# Shaping a minibinder against a bacterial hemoglobin

A lysine stands at the edge of a hydrophobic cleft in this bacterial hemoglobin from Rhodobacterales, offering a binder both a charged tip for hydrogen bonds and a hydrocarbon stem to lean on. Our starting point is an 83-residue minibinder. All structures and binding outcomes here come from computational prediction, not from measurement.

Target sequence: MAIDDSDIRLVRKGWATAVAAADQTAQSFYANLFRIAPGTRPLFREDIDVQGRKLVETLDFIVDHLDELDTLLPAARDLAIRHTAYGVQTEHYDHVGTALITTLQDLLGRDFTDEDQAAWTRVYGTLSGQMIAATSA

Starting binder sequence: DKTFLDKIFTEEEKSDDYPLYRLMKMIARRIYGDPNSLLAKDFKKKNGISEDDDDESDERIEAFMDFLFTPGFMFIFATLLGN

That lysine, target K54, forms hydrogen bonds with the backbone of binder helix 4. Helix 5 lies in the cleft, helix 2 covers target F61 and A75, and helix 3 sits beside target R53. Each candidate makes one mutation in the best design so far and is compared with it.

## Helix 2 and the supporting helices

P19I replaces a helix 2 proline that rests against target P74. The mutation is computed to be strongly unfavorable. No reliable bound arrangement emerges, so new contacts cannot be read. Proline restricts the backbone and often suits the start of a helix, a role isoleucine may fill poorly.

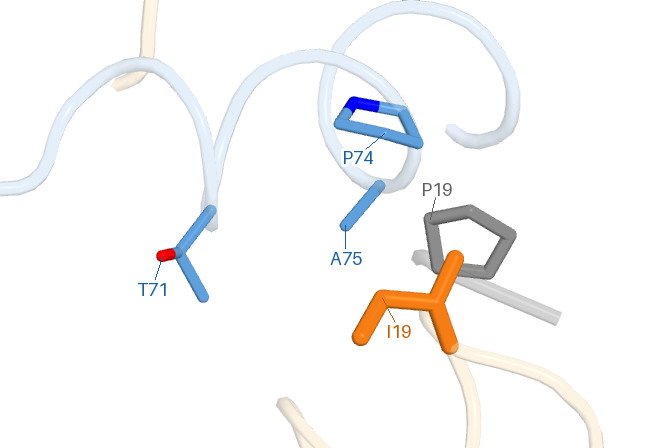
P19I is shown with the old side chain in gray, the new one in orange, and target T71, P74 and A75 in blue. The close-ups each come from a single predicted structure, whose polar contacts are dashed; only those that persist from model to model count as bonds in the text.

A63E puts a negative charge on helix 4, where the alanine has no lasting contact with the target. It comes out ahead in the prediction and is carried forward. The glutamate makes no lasting contact either, but hydrogen bonds appear from binder S37 to target E57 and from binder T70 to target K54, suggesting an indirect benefit.

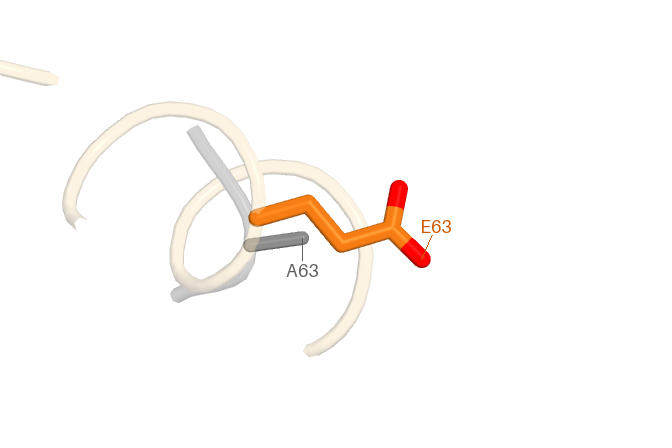
A63E is shown with no target residue close enough to draw.

D42K reverses the charge of a helix 3 aspartate that forms a salt bridge with target R53. The predicted effect is negative. The lysine lies against target V50, and both recently gained hydrogen bonds disappear. Trading an attractive pair for two positive charges is the likely cost.

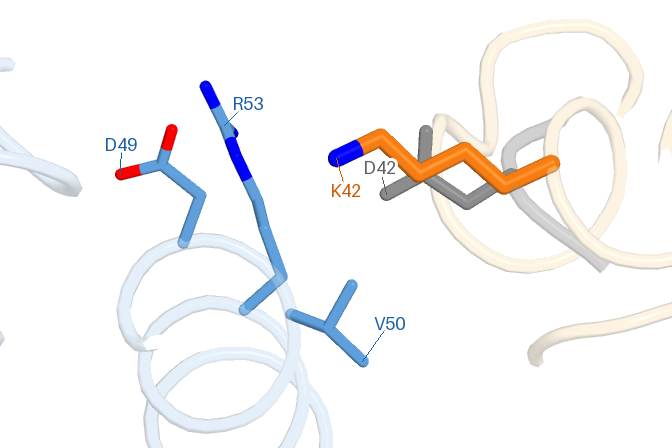
D42K appears beside target D49, V50 and R53.

## Helix 5 and the cleft

L81A shortens a leucine nestled among target I62, A76, L79 and L127. This candidate falls far behind in the prediction. Alanine only grazes those residues, so it probably leaves a hydrophobic pocket underfilled.

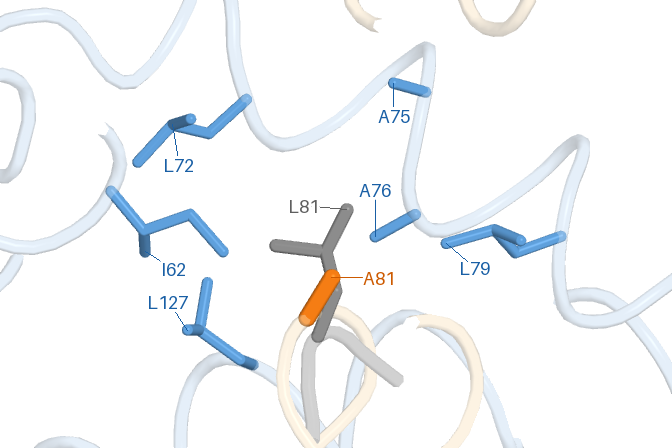
L81A is shown among target I62, A76, L79 and L127.

M74F swaps a flexible methionine, which leans on target Y86, for an aromatic ring. The change is computed to be unfavorable. Phenylalanine still meets Y86, but neighboring binder F75 loses touch with target G87 and V88 while gaining V96. The stiffer side chain may nudge that neighbor out of place.

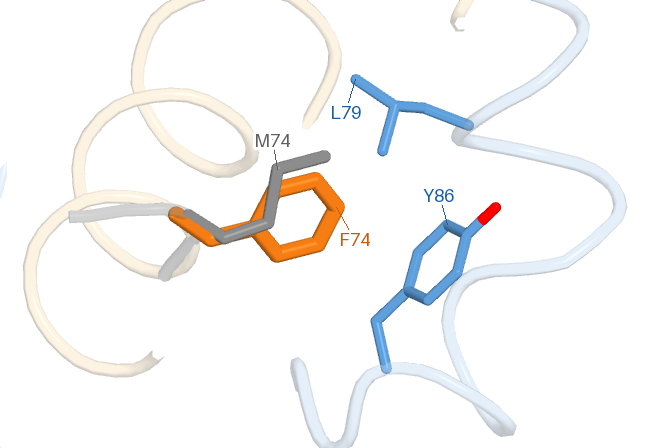
M74F appears with target L79 and Y86.

A78V enlarges another binder residue that touches target Y86. Its predicted effect is negative. Valine additionally reaches target L79 and V88, while binder F75 loses target G87. Extra contacts need not help: this spot may be cramped, and valine suits a helix less well than alanine.

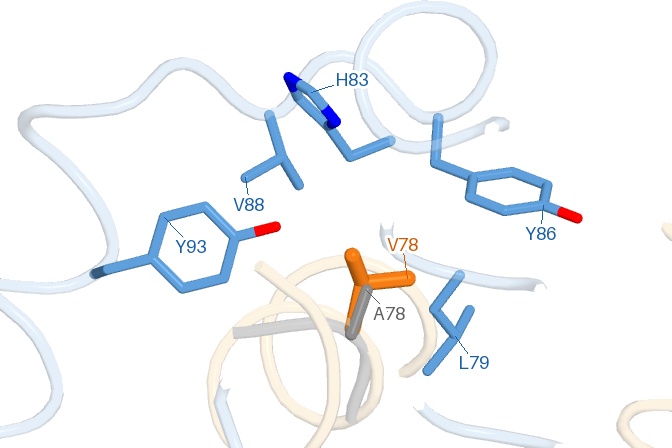
A78V is shown near target L79, Y86 and V88.

G72V adds a side chain where glycine just brushes target L43, F44 and Q51. It comes out far behind in the prediction. Valine presses against L43 and F44, and the hydrogen bond from binder T70 to target K54 is lost. The binder may need glycine's small size or backbone freedom here.

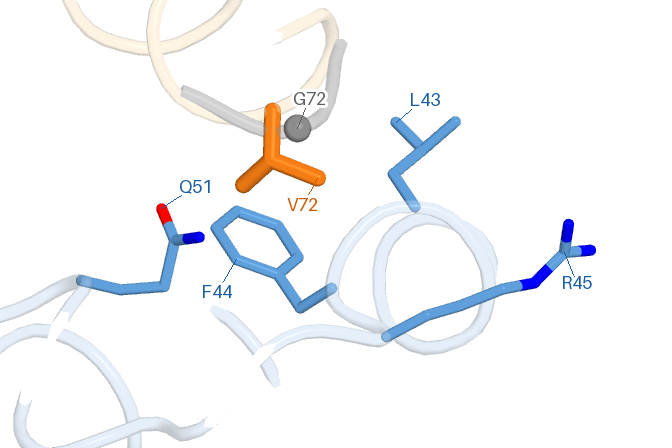
G72V sits beside target L43, F44 and Q51.

M74P puts proline in place of the methionine against target Y86. The predicted effect is strongly negative. The binder shifts on the target, and the proline meets target T58 instead. Lacking a backbone amide hydrogen, proline may distort helix 5.

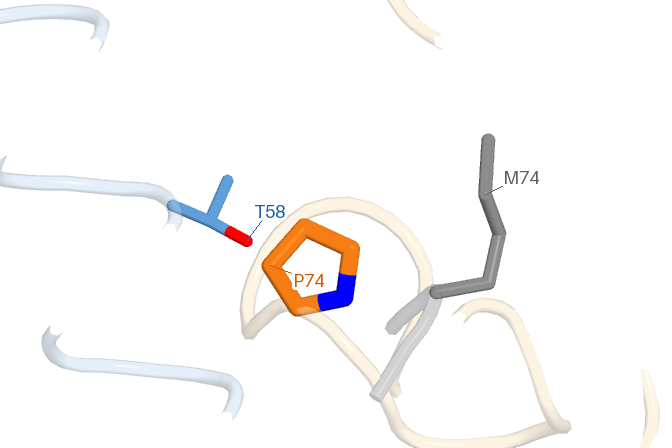
M74P is shown near target T58, with the old binder overlaid on the new pose.

## Helices 2 and 5

L23T makes a helix 2 leucine, which contacts target F61, L72 and A75, smaller and more polar. This is computed to be highly unfavorable. Threonine keeps A75 and forms a hydrogen bond to the backbone of target T71, which apparently cannot repay the lost hydrophobic contact with F61 and L72.

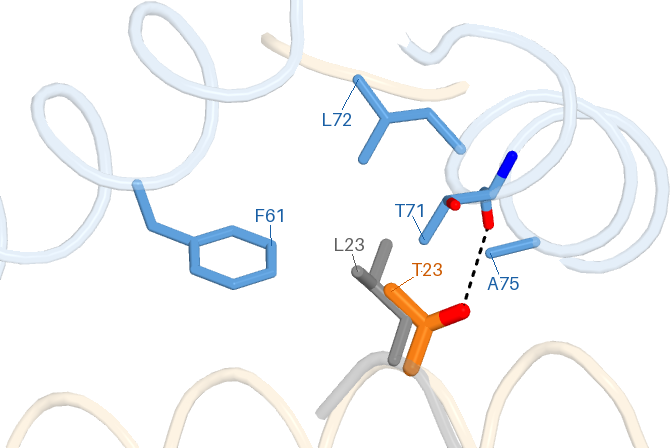
L23T is shown with target F61, T71, L72 and A75.

T79I replaces a helix 5 threonine lying among target V88, H92, Y93 and V96. The candidate lands far behind in the prediction. Isoleucine touches the same residues, so the local contacts do not explain the result. Its added bulk or missing hydroxyl may matter, and binder F73 also loses contact with target L55.

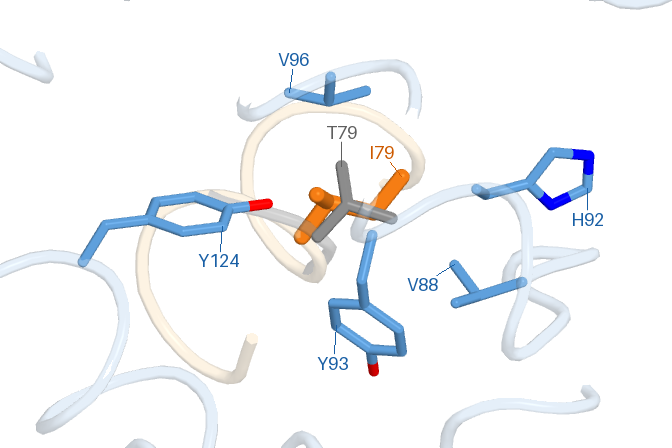
T79I appears among target V88, H92, Y93 and V96.

K25R exchanges one positive residue for another at a helix 2 position with no persistent target contact. The predicted effect is positive, and K25R joins A63E in the best design so far. Arginine also stays clear of the target, while the backbone of binder L38 gains a hydrogen bond to target E57 and binder D42 settles against target V50 and R53. The benefit is presumably indirect.

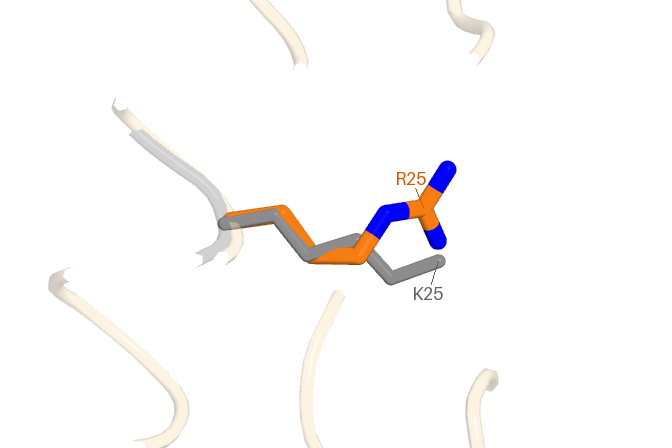
K25R is shown without target residues, as none lies near enough.

## Around target Q51 and K54

T70D alters a loop threonine that forms hydrogen bonds with target E46 and K54. The mutation is computed to be favorable and is kept. Aspartate makes a salt bridge with K54 and a hydrogen bond with target Q51, and binder F67 now rests against K54 too. A negative charge probably complements this lysine better than a neutral hydroxyl does.

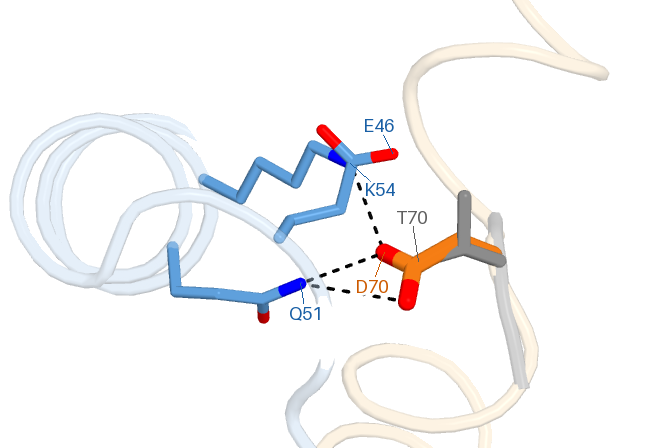
T70D is shown with target E46, Q51 and K54.

L39H changes a helix 3 leucine that lies along target R53 and K54, its backbone bonding to target E57. In the prediction, it comes out far behind. Histidine retains only the K54 contact. A polar ring seems a poorer match than leucine for the hydrocarbon stems of these charged residues.

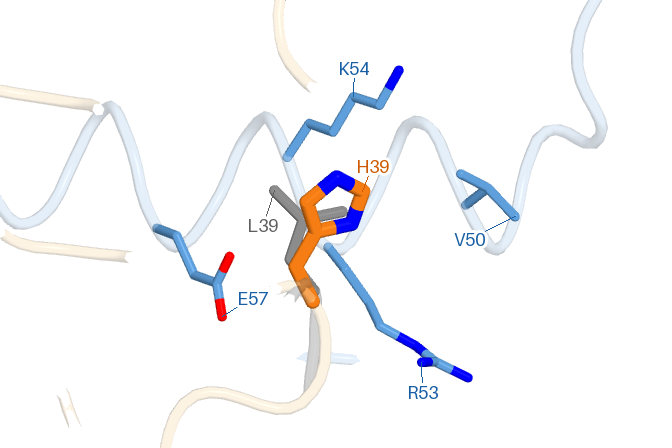
L39H appears beside target R53, K54 and E57.

I76R introduces a charge where a helix 5 isoleucine meets target F29, Y30 and F44. The predicted effect is sharply negative. Arginine finds a hydrogen bond to target Q51 but gives up the aromatic cluster. A charged group is probably costly to house in such nonpolar surroundings.

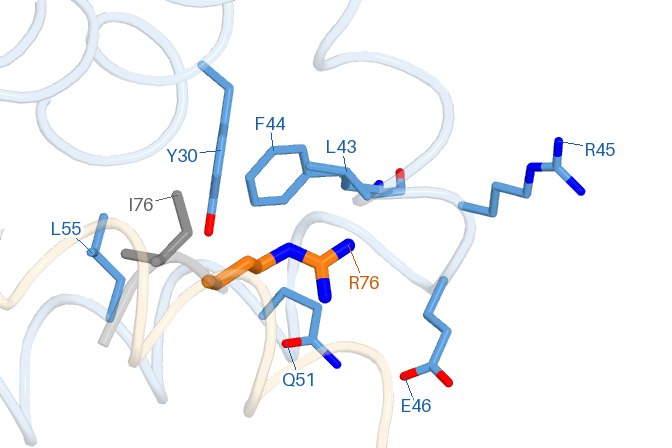
I76R is shown near target Y30, F44 and Q51.

## The acidic edge of the site

R30Y replaces a helix 2 arginine that forms salt bridges with target D60 and D64 and leans on F61. The predicted effect is neutral, and arginine stays. Tyrosine makes a hydrogen bond with D60 and touches target F61 and H65, which may offset the lost charge pairing.

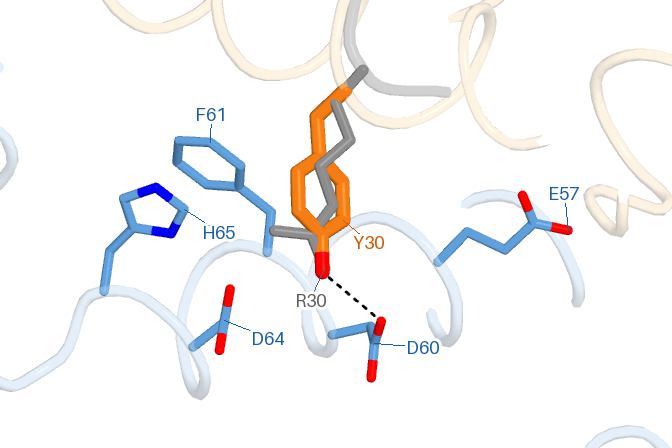
R30Y appears with target D60, F61, D64 and H65.

Y18Q changes a loop tyrosine that only skims target D78. It comes out about level in the prediction and is not adopted. Glutamine forms a hydrogen bond to D78 while the backbone of binder L20 loses its own, plausibly an even trade.

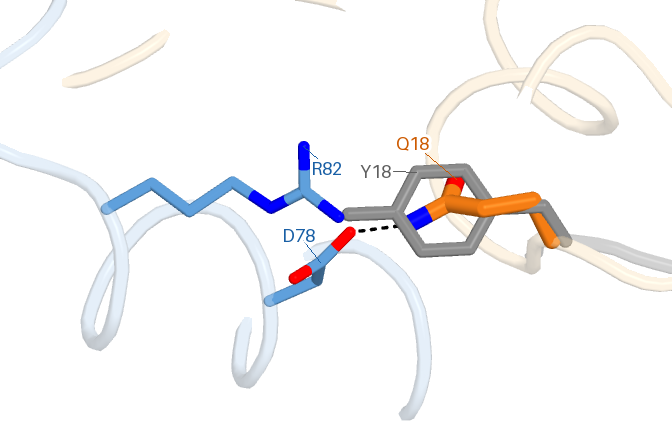
Y18Q is shown beside target D78 and R82.

S37H enlarges a loop serine that has a hydrogen bond to target E57. This mutation is computed to be strongly unfavorable. Histidine keeps the bond and also lies against E57, but binder M26 loses target F61 and T71. The local contacts offer no explanation, though making room for the ring may disturb helix 2.

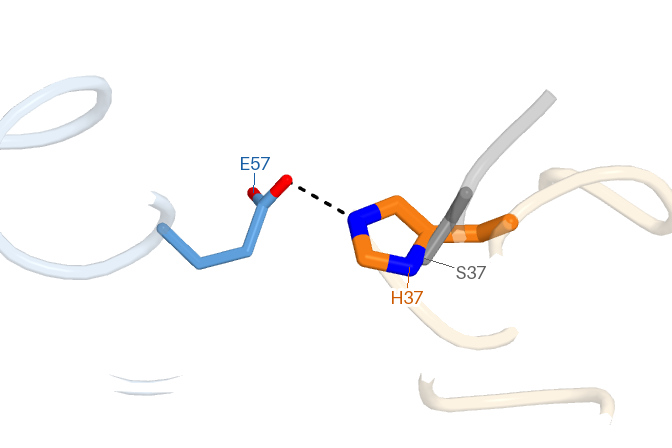
S37H appears next to target E57.

## The hydrophobic surfaces near target L59 and F61

L80Y substitutes tyrosine for a helix 5 leucine touching target L59 and V96. The candidate comes out behind in the prediction. Tyrosine keeps L59 but exchanges V96 for target L55, suggesting that the longer, hydroxyl-tipped side chain fits this pocket less well.

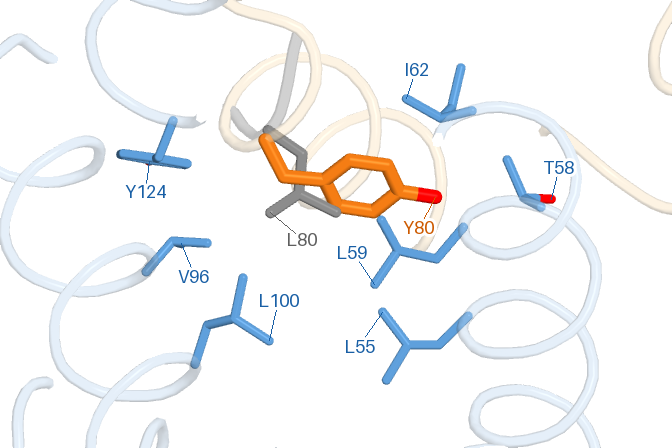
L80Y is shown among target L55, L59 and V96.

L23W places a large ring where leucine meets target F61, L72 and A75. The predicted effect is negative. Tryptophan keeps those contacts, adds target H65 and T71, and bonds to the T71 backbone, but binder M26 loses T71. Taken with L23T, this suggests that leucine's size and nonpolar character matter more than an added hydrogen bond.

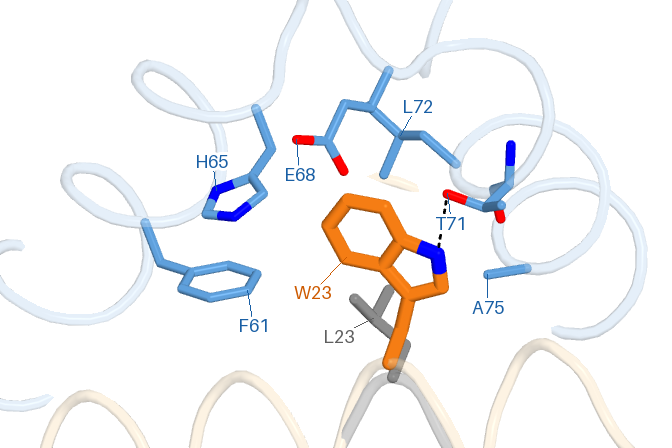
L23W appears with target F61, H65, T71, L72 and A75.

## The interface as a whole

The best design overall is K25R+A63E+T70D. It comes out far ahead of the start in the prediction, with a confidently modelled interface.

Final binder sequence: DKTFLDKIFTEEEKSDDYPLYRLMRMIARRIYGDPNSLLAKDFKKKNGISEDDDDESDERIEEFMDFLFDPGFMFIFATLLGN

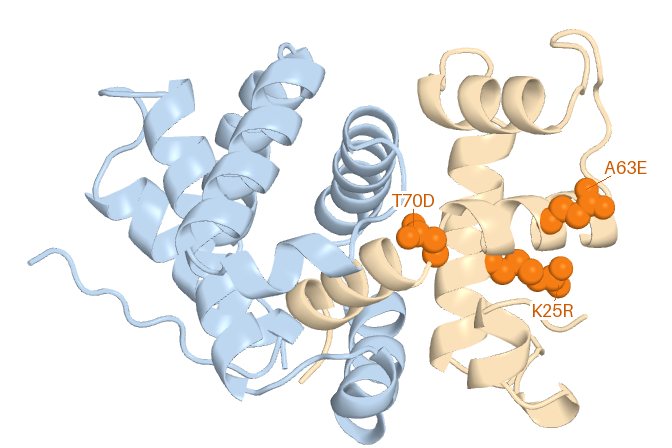
The final complex is shown with the target in pale blue, the binder in pale orange, and the side chains of K25R+A63E+T70D as orange spheres.

The predictions favor a closely fitted, largely hydrophobic helix in the cleft. Binder F73, F75 and F77 line it, I76 meets the target's aromatic cluster, and L80 and L81 fill nonpolar pockets. Around them, the preferred binder residues are small at 72 and 78, methionine at 74 and threonine at 79. On helix 2, proline at 19 and leucine at 23 are favored over the alternatives tried.

At the rim, the predictions favor acidic side chains facing the target's positive ones: binder D70 with target K54, and binder D42 with target R53. Nearby, they prefer a small hydrogen-bonding serine at binder position 37 and a nonpolar leucine at 39. Binder positions 18 and 30 each tolerate an alternative, while R25 and E63 appear to help without steady target contact.

The changes to avoid, by these predictions, are shrinking hydrophobic anchors, placing charge in the aromatic cluster, putting proline within helix 5, and adding bulk where the fit is already close, even when that bulk makes new contacts.